The target is a bacterial toxin-antitoxin system toxin component of the PIN family.

Target sequence: MRVVLDTNILISALIGRATPPRQIYEAWRRGRVELLCCEAQLDEVREVTRRVAVRLRIRPAEAGRMVNDLRALTRWMHTLPAVQRSPDPKDDYLLALAEAGAAQAIVTGDKSGLLDLRQHAGAAILTARAFVVRHLA

Starting minibinder sequence: SQRRDLERAYRRIARKLSPEGRRALRRIFERFYREFLEERRRRGRPFSEEDIAELTQELLRAIYLALRDAFDEDEFEEVYSTVLRAVQKLAREA

Here is the predicted structure of the unmutated complex.
Amino acid sequence: MRVVLDTNILISALIGRATPPRQIYEAWRRGRVELLCCEAQLDEVREVTRRVAVRLRIRPAEAGRMVNDLRALTRWMHTLPAVQRSPDPKDDYLLALAEAGAAQAIVTGDKSGLLDLRQHAGAAILTARAFVVRHLA
Amino acid sequence: SQRRDLERAYRRIARKLSPEGRRALRRIFERFYREFLEERRRRGRPFSEEDIAELTQELLRAIYLALRDAFDEDEFEEVYSTVLRAVQKLAREA
């Protein structure tokens, strides 16, 4: 099963224990799901993990390890289609990534404007809890 | 000649590795090259940019799983660039 995770879901997985984001991250590490990733997502992860509020919760070594894991262990999408559909244009790459990799789901935060789209290119847009209930339970 | 670019990449990545790490890296590169030659023989068409990216990810994954603790983030980004350039040259010369 191919999945795109919003960057906030990846960050939440490192901060929380036994949370839906963490359950999805662990399912990926155990091979139950296949994550799609791309250079734009790594750039966002690097930017977010440099913020003071995030560094108080995630050590630089943990963030660096996640970046290496994402680069080496995901299904890497080299080329993305042009997509302009997200309410926040900074999230358009998540839709492009899901389209390029034929994702079955995009997982995003409870307050994300992406949820209003409900789906993109055959990928359901879900909260982490909804994904866990539907696909990991 | 086809092996030259992979050998150069090996030496660049191996520079800071222990003797055991160098042996592991050598085995990974030798297996990759053998599988590349078999795939080249079997496929009957040139490698696309997407094929090159997949081959790069396969080699990178093998290096990372065997040697993940040997590289920090910046070092591993350099490993990725080195592997990509080597695979590009290998595939385009094939």
């Amino acid at each position: 099963m191919r999945v795109v995770l919003d960057t906030n879901i990846l960050i939440s997985a490192l901060i929380g224990r036994a949370t839906p984001p963490r359950q999805i991250y662990e399912a990926w590490r155990r091979g139950r799901v296949e994550l799609l990733c791309c250079e734009a997502q790594l750039d966002e992860v690097r930017e977010v993990t440099r913020r003071v509020a995030v560094r108080l919760r995630i050590r630089p070594a943990e963030a660096g390890r996640m970046v290496n894991d994402l680069r080496a262990l995901t299904r890497w999408m080299h080329t993305l289609p042009a997509v302009q559909r997200s309410p926040d244009p900074k999230d358009d790459y998540l839709l492009a990534l899901a389209e390029a990799g034929a994702a079955q789901a995009i997982v995003t935060g409870d307050k994300s404007g992406l949820l209003d789209l409900r789906q993109h290119a055959g990928a359901a847009i879900l909260t982490a809890r909804a994904f866990v209930v539907r696909h990991l339970a | 000649s086809q092996r030259r670019d992979l050998e150069r990449a090996y030496r660049r990545i191996a520079r800071k590795l222990s003797p055991e790490g160098r042996r592991a890296l050598r085995r990974i590169f030798e297996r990759f090259y053998r599988e590349f030659l078999e795939e080249r023989r079997r496929r009957g068409r040139p490698f696309s940019e997407e094929d090159i990216a997949e081959l790069t990810q396969e080699l990178l994954r093998a290096i990372y799983l065997a040697l993940r603790d040997a590289f920090d983030e910046d070092e591993f980004e350099e490993v990725y660039s080195t592997v990509l350039r080597a695979v590009q040259k290998l595939a385009r010369e094939a």

Nothing here has been measured: all structures and effects on binding come from a structure prediction model.

## Mutant 1: position 48

With S to T at position 48, the binder is predicted to hold the target about as firmly as the starting design does. S48 sits in a binder loop and has no steady contact with the target. Threonine keeps the hydroxyl, adds a methyl group and finds no partner either. The starting design remains the incumbent.

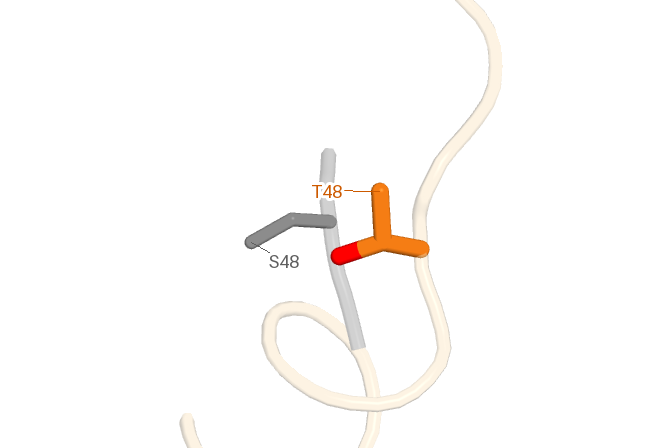
S to T at position 48, with the old side chain gray and the new one orange; target residues are blue in close-ups, but none is near enough to appear here. Here and below, any dashes link polar atoms that lie close in one sampled model; the discussion ignores those that don't recur across predictions.

## Mutant 2: position 34

For the mutant with R to V at position 34, predicted affinity rises relative to the incumbent. This position lies in binder helix 2, and neither side chain makes lasting contact with the target, so the contacts do not explain the gain. One possibility is that shedding a positive charge helps against an arginine-rich target surface. This mutant becomes the incumbent.

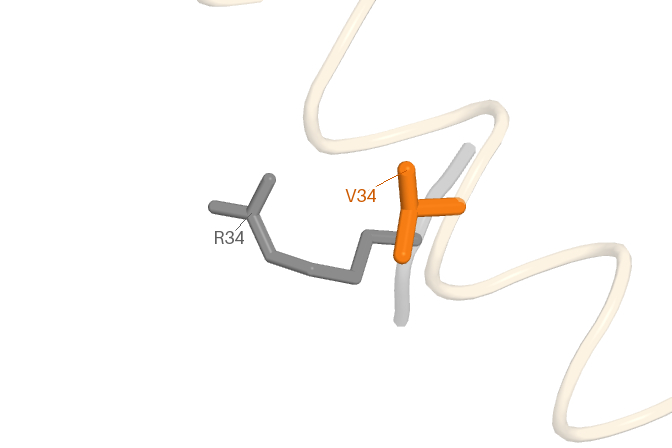
R to V at position 34, with no target residue close enough to draw.

## Mutant 3: position 77

When E to Q at position 77 is introduced into the incumbent, modelled binding is weakened. E77, in binder helix 4, forms salt bridges with target R46 and R71, though it also lies near the like charge of target E39. Glutamine removes that repulsion but meets the arginines with neutral hydrogen bonds. In this background, the salt bridges seem to be worth more than the repulsion costs. The incumbent is unchanged.

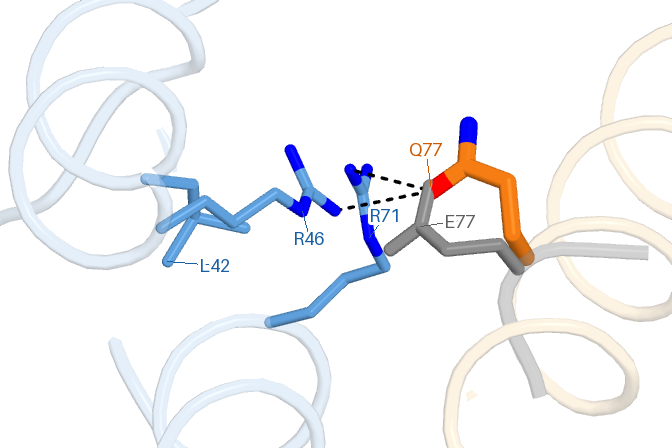
E to Q at position 77, with target L42, R46 and R71.

## Mutant 4: position 69

Predicted binding with D to F at position 69 worsens sharply. The binder's D69 is a loop residue that forms a salt bridge with target R65. With phenylalanine there, the model cannot place the binder with confidence, so there are no new contacts to read. Losing the charge pair and putting a large hydrophobic ring on a loop could both contribute. D69 stays.

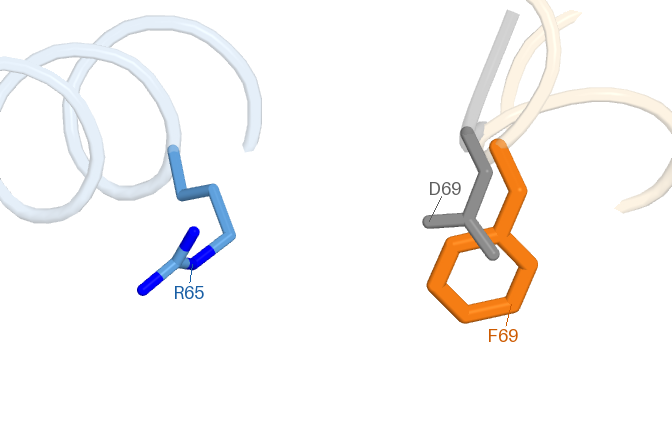
D to F at position 69, with target R65.

## Mutant 5: position 76

Carrying F to L at position 76, the binder is expected to attach far less firmly. F76 in binder helix 4 rests against N68, R71 and A72 on a target helix, and the mutant has no reliable docked arrangement. Leucine is also hydrophobic, which suggests that this patch needs the size or flat face of the ring. The incumbent keeps F76.

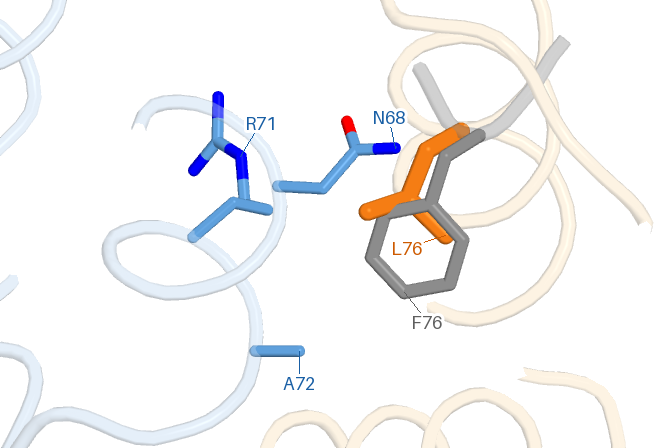
F to L at position 76, with target N68, R71 and A72.

## Mutant 6: position 80

For Y to N at position 80, the model expects binding to fall steeply. The binder's Y80, one turn along helix 4 from F76, lies against target R71. With asparagine, the placement of the binder becomes uncertain. This much shorter side chain probably cannot reach far enough to replace the contact between ring and arginine. The mutation is dropped.

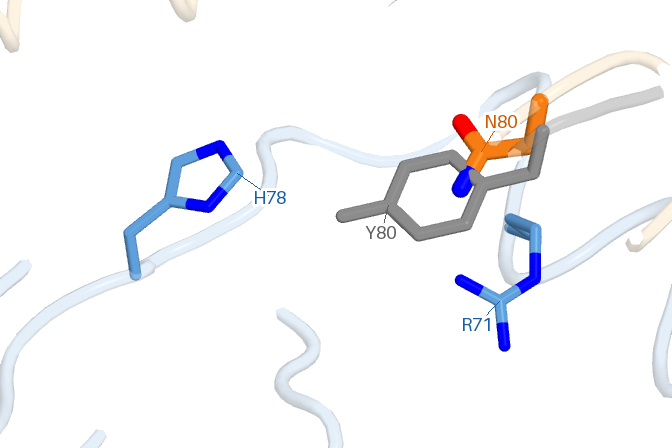
Y to N at position 80, with target R71 and H78.

## Mutant 7: positions 77 and 80

With E to Q at position 77 and Y to Q at position 80, the binder is predicted to hold the target far more firmly. Binder Q77 gives up the salt bridges to target R46 and R71, but still touches R71 and now forms a hydrogen bond with target E39, formerly a like-charged neighbour. Binder Q80 forms a hydrogen bond with target R71 and lies against both R71 and W76.

The interface also changes elsewhere. Binder E50 and E54 gain salt bridges with target R75, and binder L84 meets target H78. Binder L65 leaves target L73, and binder E73 loses its salt bridge to target R46.

Q77 alone is unfavorable and Q80 is never tested alone, so the gain belongs to the pair. Glutamine is one methylene longer than asparagine and slimmer than tyrosine, so at position 80 it may reach target R71 while letting the binder settle toward the target strand that carries R75 to H78. Both mutations enter the incumbent.

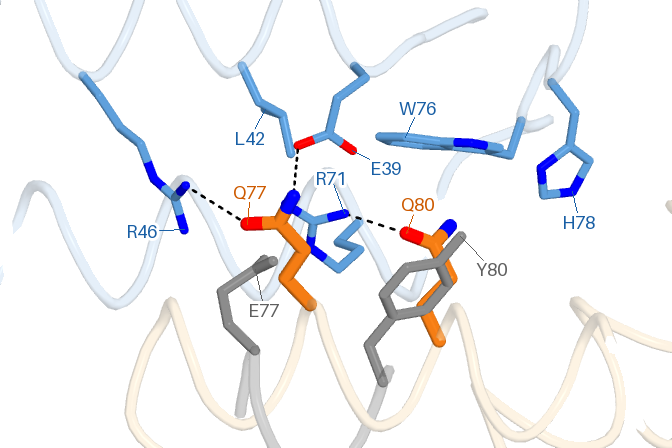
E to Q at position 77 and Y to Q at position 80, with target E39, L42, R46, R71, W76 and H78.

## Mutant 8: position 71

For the mutant with F to Y at position 71, computed affinity falls far below the incumbent's. This binder loop residue forms a backbone hydrogen bond with target N68 before and after the change, and binder E73 even regains its salt bridge with target R46. The contacts therefore do not account for the loss. The added hydroxyl may be poorly accommodated within the binder itself. F71 is retained.

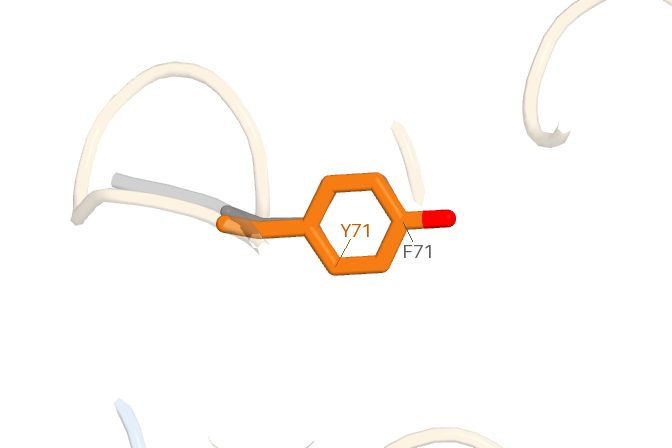
F to Y at position 71, with no target residue near enough to show.

## Mutant 9: position 80

When Q to K at position 80 is introduced into the incumbent, predicted binding is greatly weakened. Binder Q80 forms a hydrogen bond with target R71 and touches target W76, whereas the lysine mutant yields no trustworthy complex. Lysine has the reach, but it cannot accept a hydrogen bond from arginine and would probably bring a repelling charge beside it. Q80 stays.

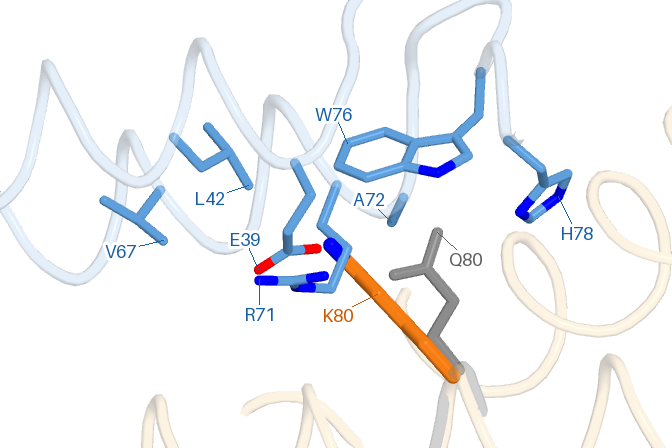
Q to K at position 80, laid onto the incumbent's pose, with target residues including E39, R71, W76 and H78.

## Mutant 10: positions 64 and 84

Modelled binding with Y to M at position 64 and L to M at position 84 worsens greatly. Y64 in binder helix 3 covers target N68, D69, A72 and L73 and forms a hydrogen bond with target D69, while L84 in helix 4 touches target H78. The double mutant cannot be docked with confidence. Methionine offers neither tyrosine's ring and hydroxyl nor leucine's branched shape, but the effects of the two mutations cannot be separated. Neither is kept.

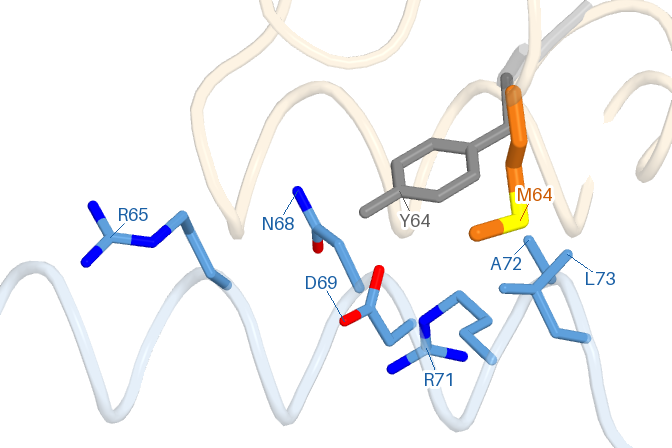
Y to M at position 64, laid onto the incumbent's pose, with target R65, N68, D69, R71, A72 and L73.

## Mutant 11: position 4

Carrying R to E at position 4, the binder is expected to attach more firmly. Neither residue at this helix 1 position has a steady target contact. Elsewhere, binder E73 recovers its salt bridge with target R46, and binder Q57 loses a hydrogen bond to the backbone of target A72. The benefit appears indirect: as at position 34, a less positive binder may better suit the target's arginines. E4 joins the incumbent.

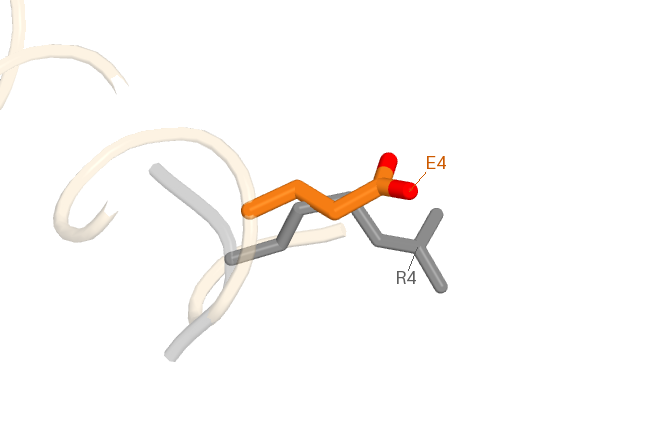
R to E at position 4, with no target residue within drawing range.

## Mutant 12: position 82

For T to I at position 82, the model expects binding to fall sharply. This helix 4 position has no lasting contact with the target in either form, yet other contacts shift. Binder Q57 regains its hydrogen bond to the backbone of target A72 but leaves target W76, binder L60 leaves target A72, and binder D74 loses a salt bridge with target R46. The bulkier isoleucine may alter how the binder's helices sit together. T82 stays.

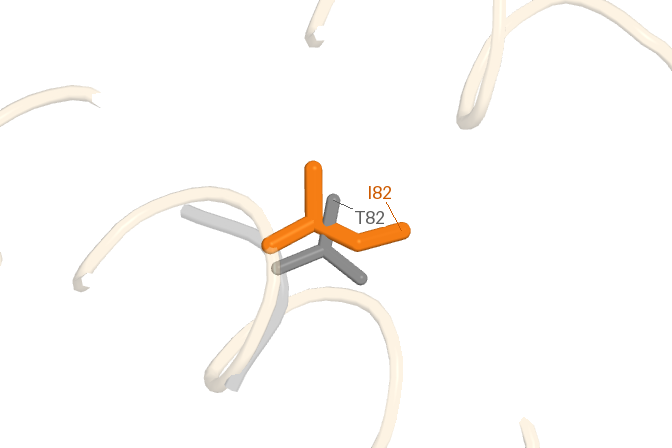
T to I at position 82, with no target residue close enough to appear.

## Mutant 13: position 61

With R to W at position 61, the binder is predicted to hold the target far less firmly. R61 in binder helix 3 leans on target L73, presumably through the aliphatic part of its side chain. Tryptophan can pair well with leucine, but here the model finds no convincing binding mode. The rigid indole may not fit where a flexible chain does. The incumbent keeps R61.

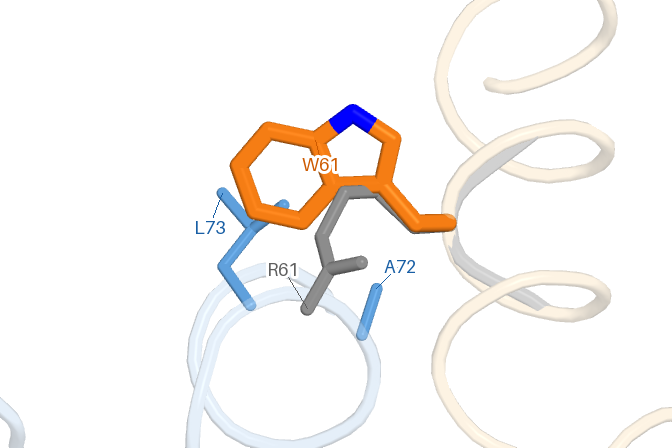
R to W at position 61, laid onto the incumbent's pose, with target A72 and L73.

## Mutant 14: position 57

For the mutant with Q to F at position 57, predicted affinity drops steeply relative to the incumbent. Q57 in binder helix 3 forms hydrogen bonds with the backbone of target R71 and T74 and rests on target W76. The mutant has no dependable pose. Phenylalanine cannot make those hydrogen bonds, and its ring would probably cover polar backbone groups without satisfying them. The mutation is dropped.

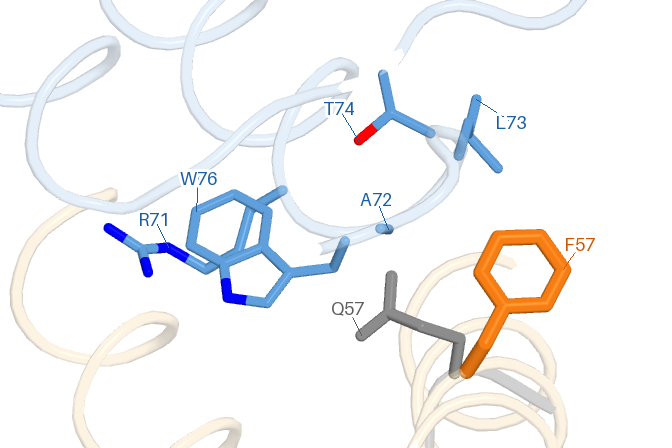
Q to F at position 57, laid onto the incumbent's pose, with target R71, A72, L73, T74 and W76.

## Mutant 15: positions 53 and 82

When A to E at position 53 and T to I at position 82 are introduced into the incumbent, computed binding is greatly weakened. A53 in binder helix 3 only grazes target W76 and H78, and binder T82 has no steady partner on the target. The model is unsure where the double mutant sits. I82 causes a large loss by itself and could suffice here, so this result says little about E53. Neither mutation is carried forward.

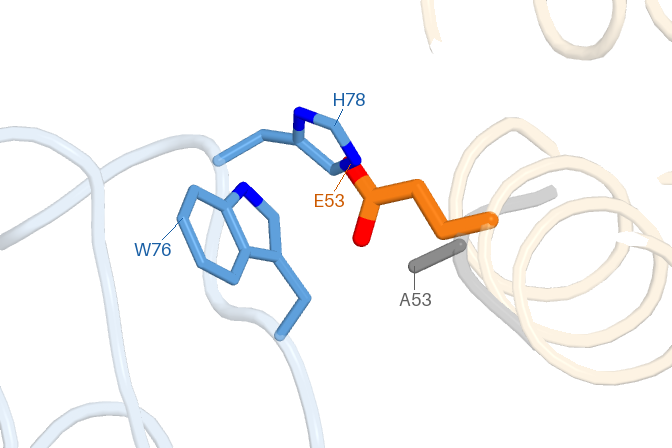
A to E at position 53, with target W76 and H78.

## Mutant 16: positions 53 and 54

Predicted binding with A to E at position 53 and E to D at position 54 worsens. Binder E53 makes fuller contact with target H78 than alanine does, and binder D54 preserves the salt bridge with target R75, so the contacts offer no clear cause. Aspartate's lower helix propensity, or crowding of negative charges on helix 3, could be responsible, but neither mutation is isolated. The incumbent stands.

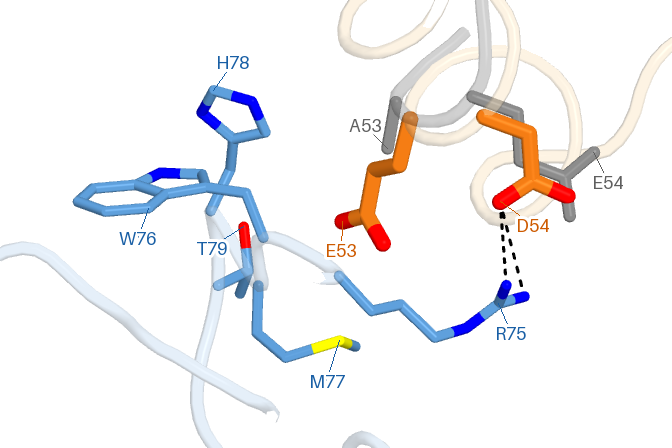
A to E at position 53 and E to D at position 54, with target R75, W76, M77, H78 and T79.

## Mutant 17: position 50

Carrying E to K at position 50, the binder is expected to attach less firmly. E50 in binder helix 3 forms a salt bridge with target R75, while lysine finds no steady partner, as might be expected of a like charge. Binder Q57 gains a hydrogen bond to the backbone of target A72 but leaves target W76. Binder L60 also parts from target A72, and binder E73 loses its salt bridge with target R46. The charge pair at position 50 may thus help seat the wider interface. E50 stays.

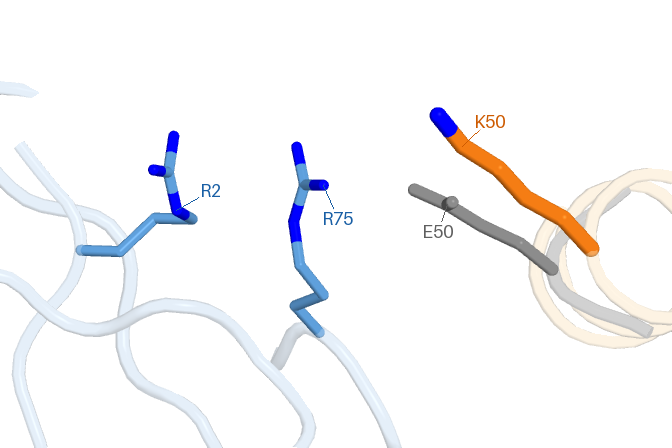
E to K at position 50, with target R2 and R75.

## Mutant 18: position 84

For L to I at position 84, the model expects a large fall in binding. Binder L84 lies against target H78, and the mutant cannot be positioned reliably. The two side chains match in size and are both hydrophobic, so shape is the likely issue: isoleucine branches next to the backbone, which may suit both the helix and the histidine contact less well. L84 is retained.

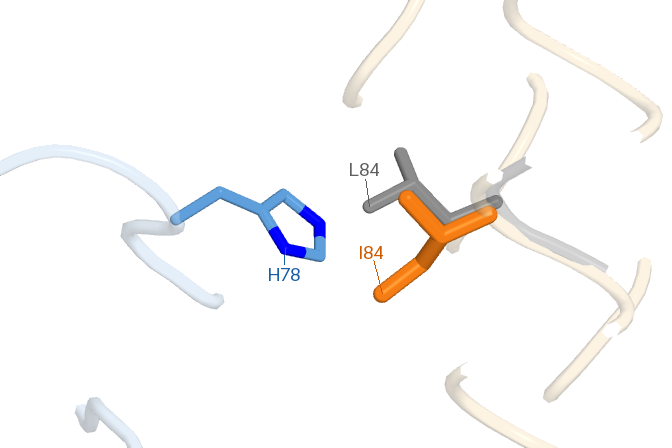
L to I at position 84, laid onto the incumbent's pose, with target H78.

## Mutant 19: position 57

With Q to M at position 57, the binder is predicted to hold the target much less firmly. No well-defined complex emerges. Methionine resembles glutamine in length and flexibility and could in principle still touch target W76, but it cannot donate hydrogen bonds to the backbone of target R71 and T74. Together with the phenylalanine result, this suggests that the position depends on its amide. Q57 stays.

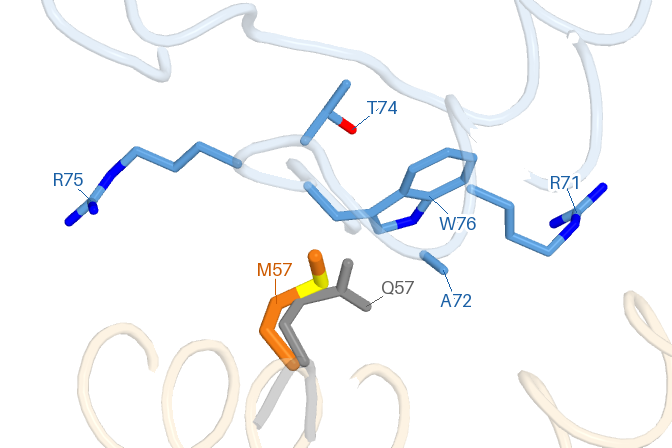
Q to M at position 57, laid onto the incumbent's pose, with target R71, A72, T74, R75 and W76.

## The final design

The best design is mutant 11, which carries R to E at position 4, R to V at position 34, E to Q at position 77 and Y to Q at position 80. It is predicted to bind far better than the starting design, and its interface is modelled with confidence.

Final sequence: SQREDLERAYRRIARKLSPEGRRALRRIFERFYVEFLEERRRRGRPFSEEDIAELTQELLRAIYLALRDAFDEDEFQEVQSTVLRAVQKLAREA

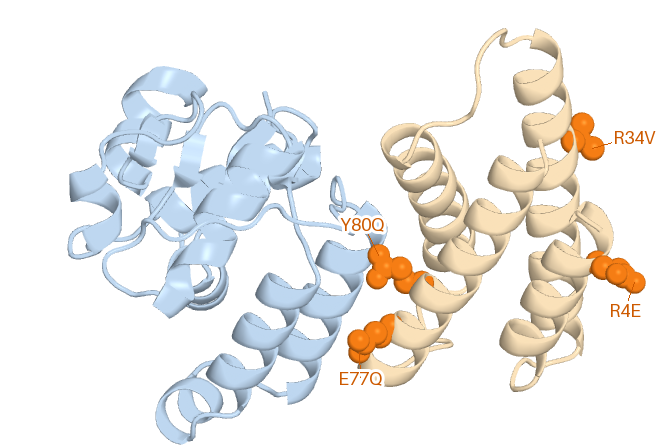
The whole final complex, with the target pale blue, the binder pale orange and the side chains that differ from the start shown as orange spheres.

## What this target wants from a binder

The predictions favor a binder whose helices 3 and 4 cover the target helix from G64 to L73 and extend onto the strand from R75 to H78. At the centre, they favor an aromatic ring at binder position 76, with binder L60, R61 and Y64 lying along the same target helix. Y64 also forms a hydrogen bond with target D69, although it is never mutated alone. At binder position 84, leucine is preferred to isoleucine against target H78.

The favored polar contacts come from glutamines: binder Q57 to the backbone of target R71 and T74, and binder Q77 and Q80, taken together, to target E39 and R71. Around them, acidic residues meet the target's arginines, with binder E50 and E54 at target R75 and binder E73 and D74 at target R46. Replacing binder arginines away from the interface, at positions 4 and 34, is also favored, possibly through overall charge.

The predictions disfavor lysine near the target's arginines at binder positions 50 and 80, a short amide at 80, nonpolar replacements at 57, and bulky aromatics at 61 or 69. They also argue against assuming that modest changes are safe, since tyrosine at binder position 71 and isoleucine at 82 both cost heavily in predicted binding even though neither side chain has a steady contact with the target.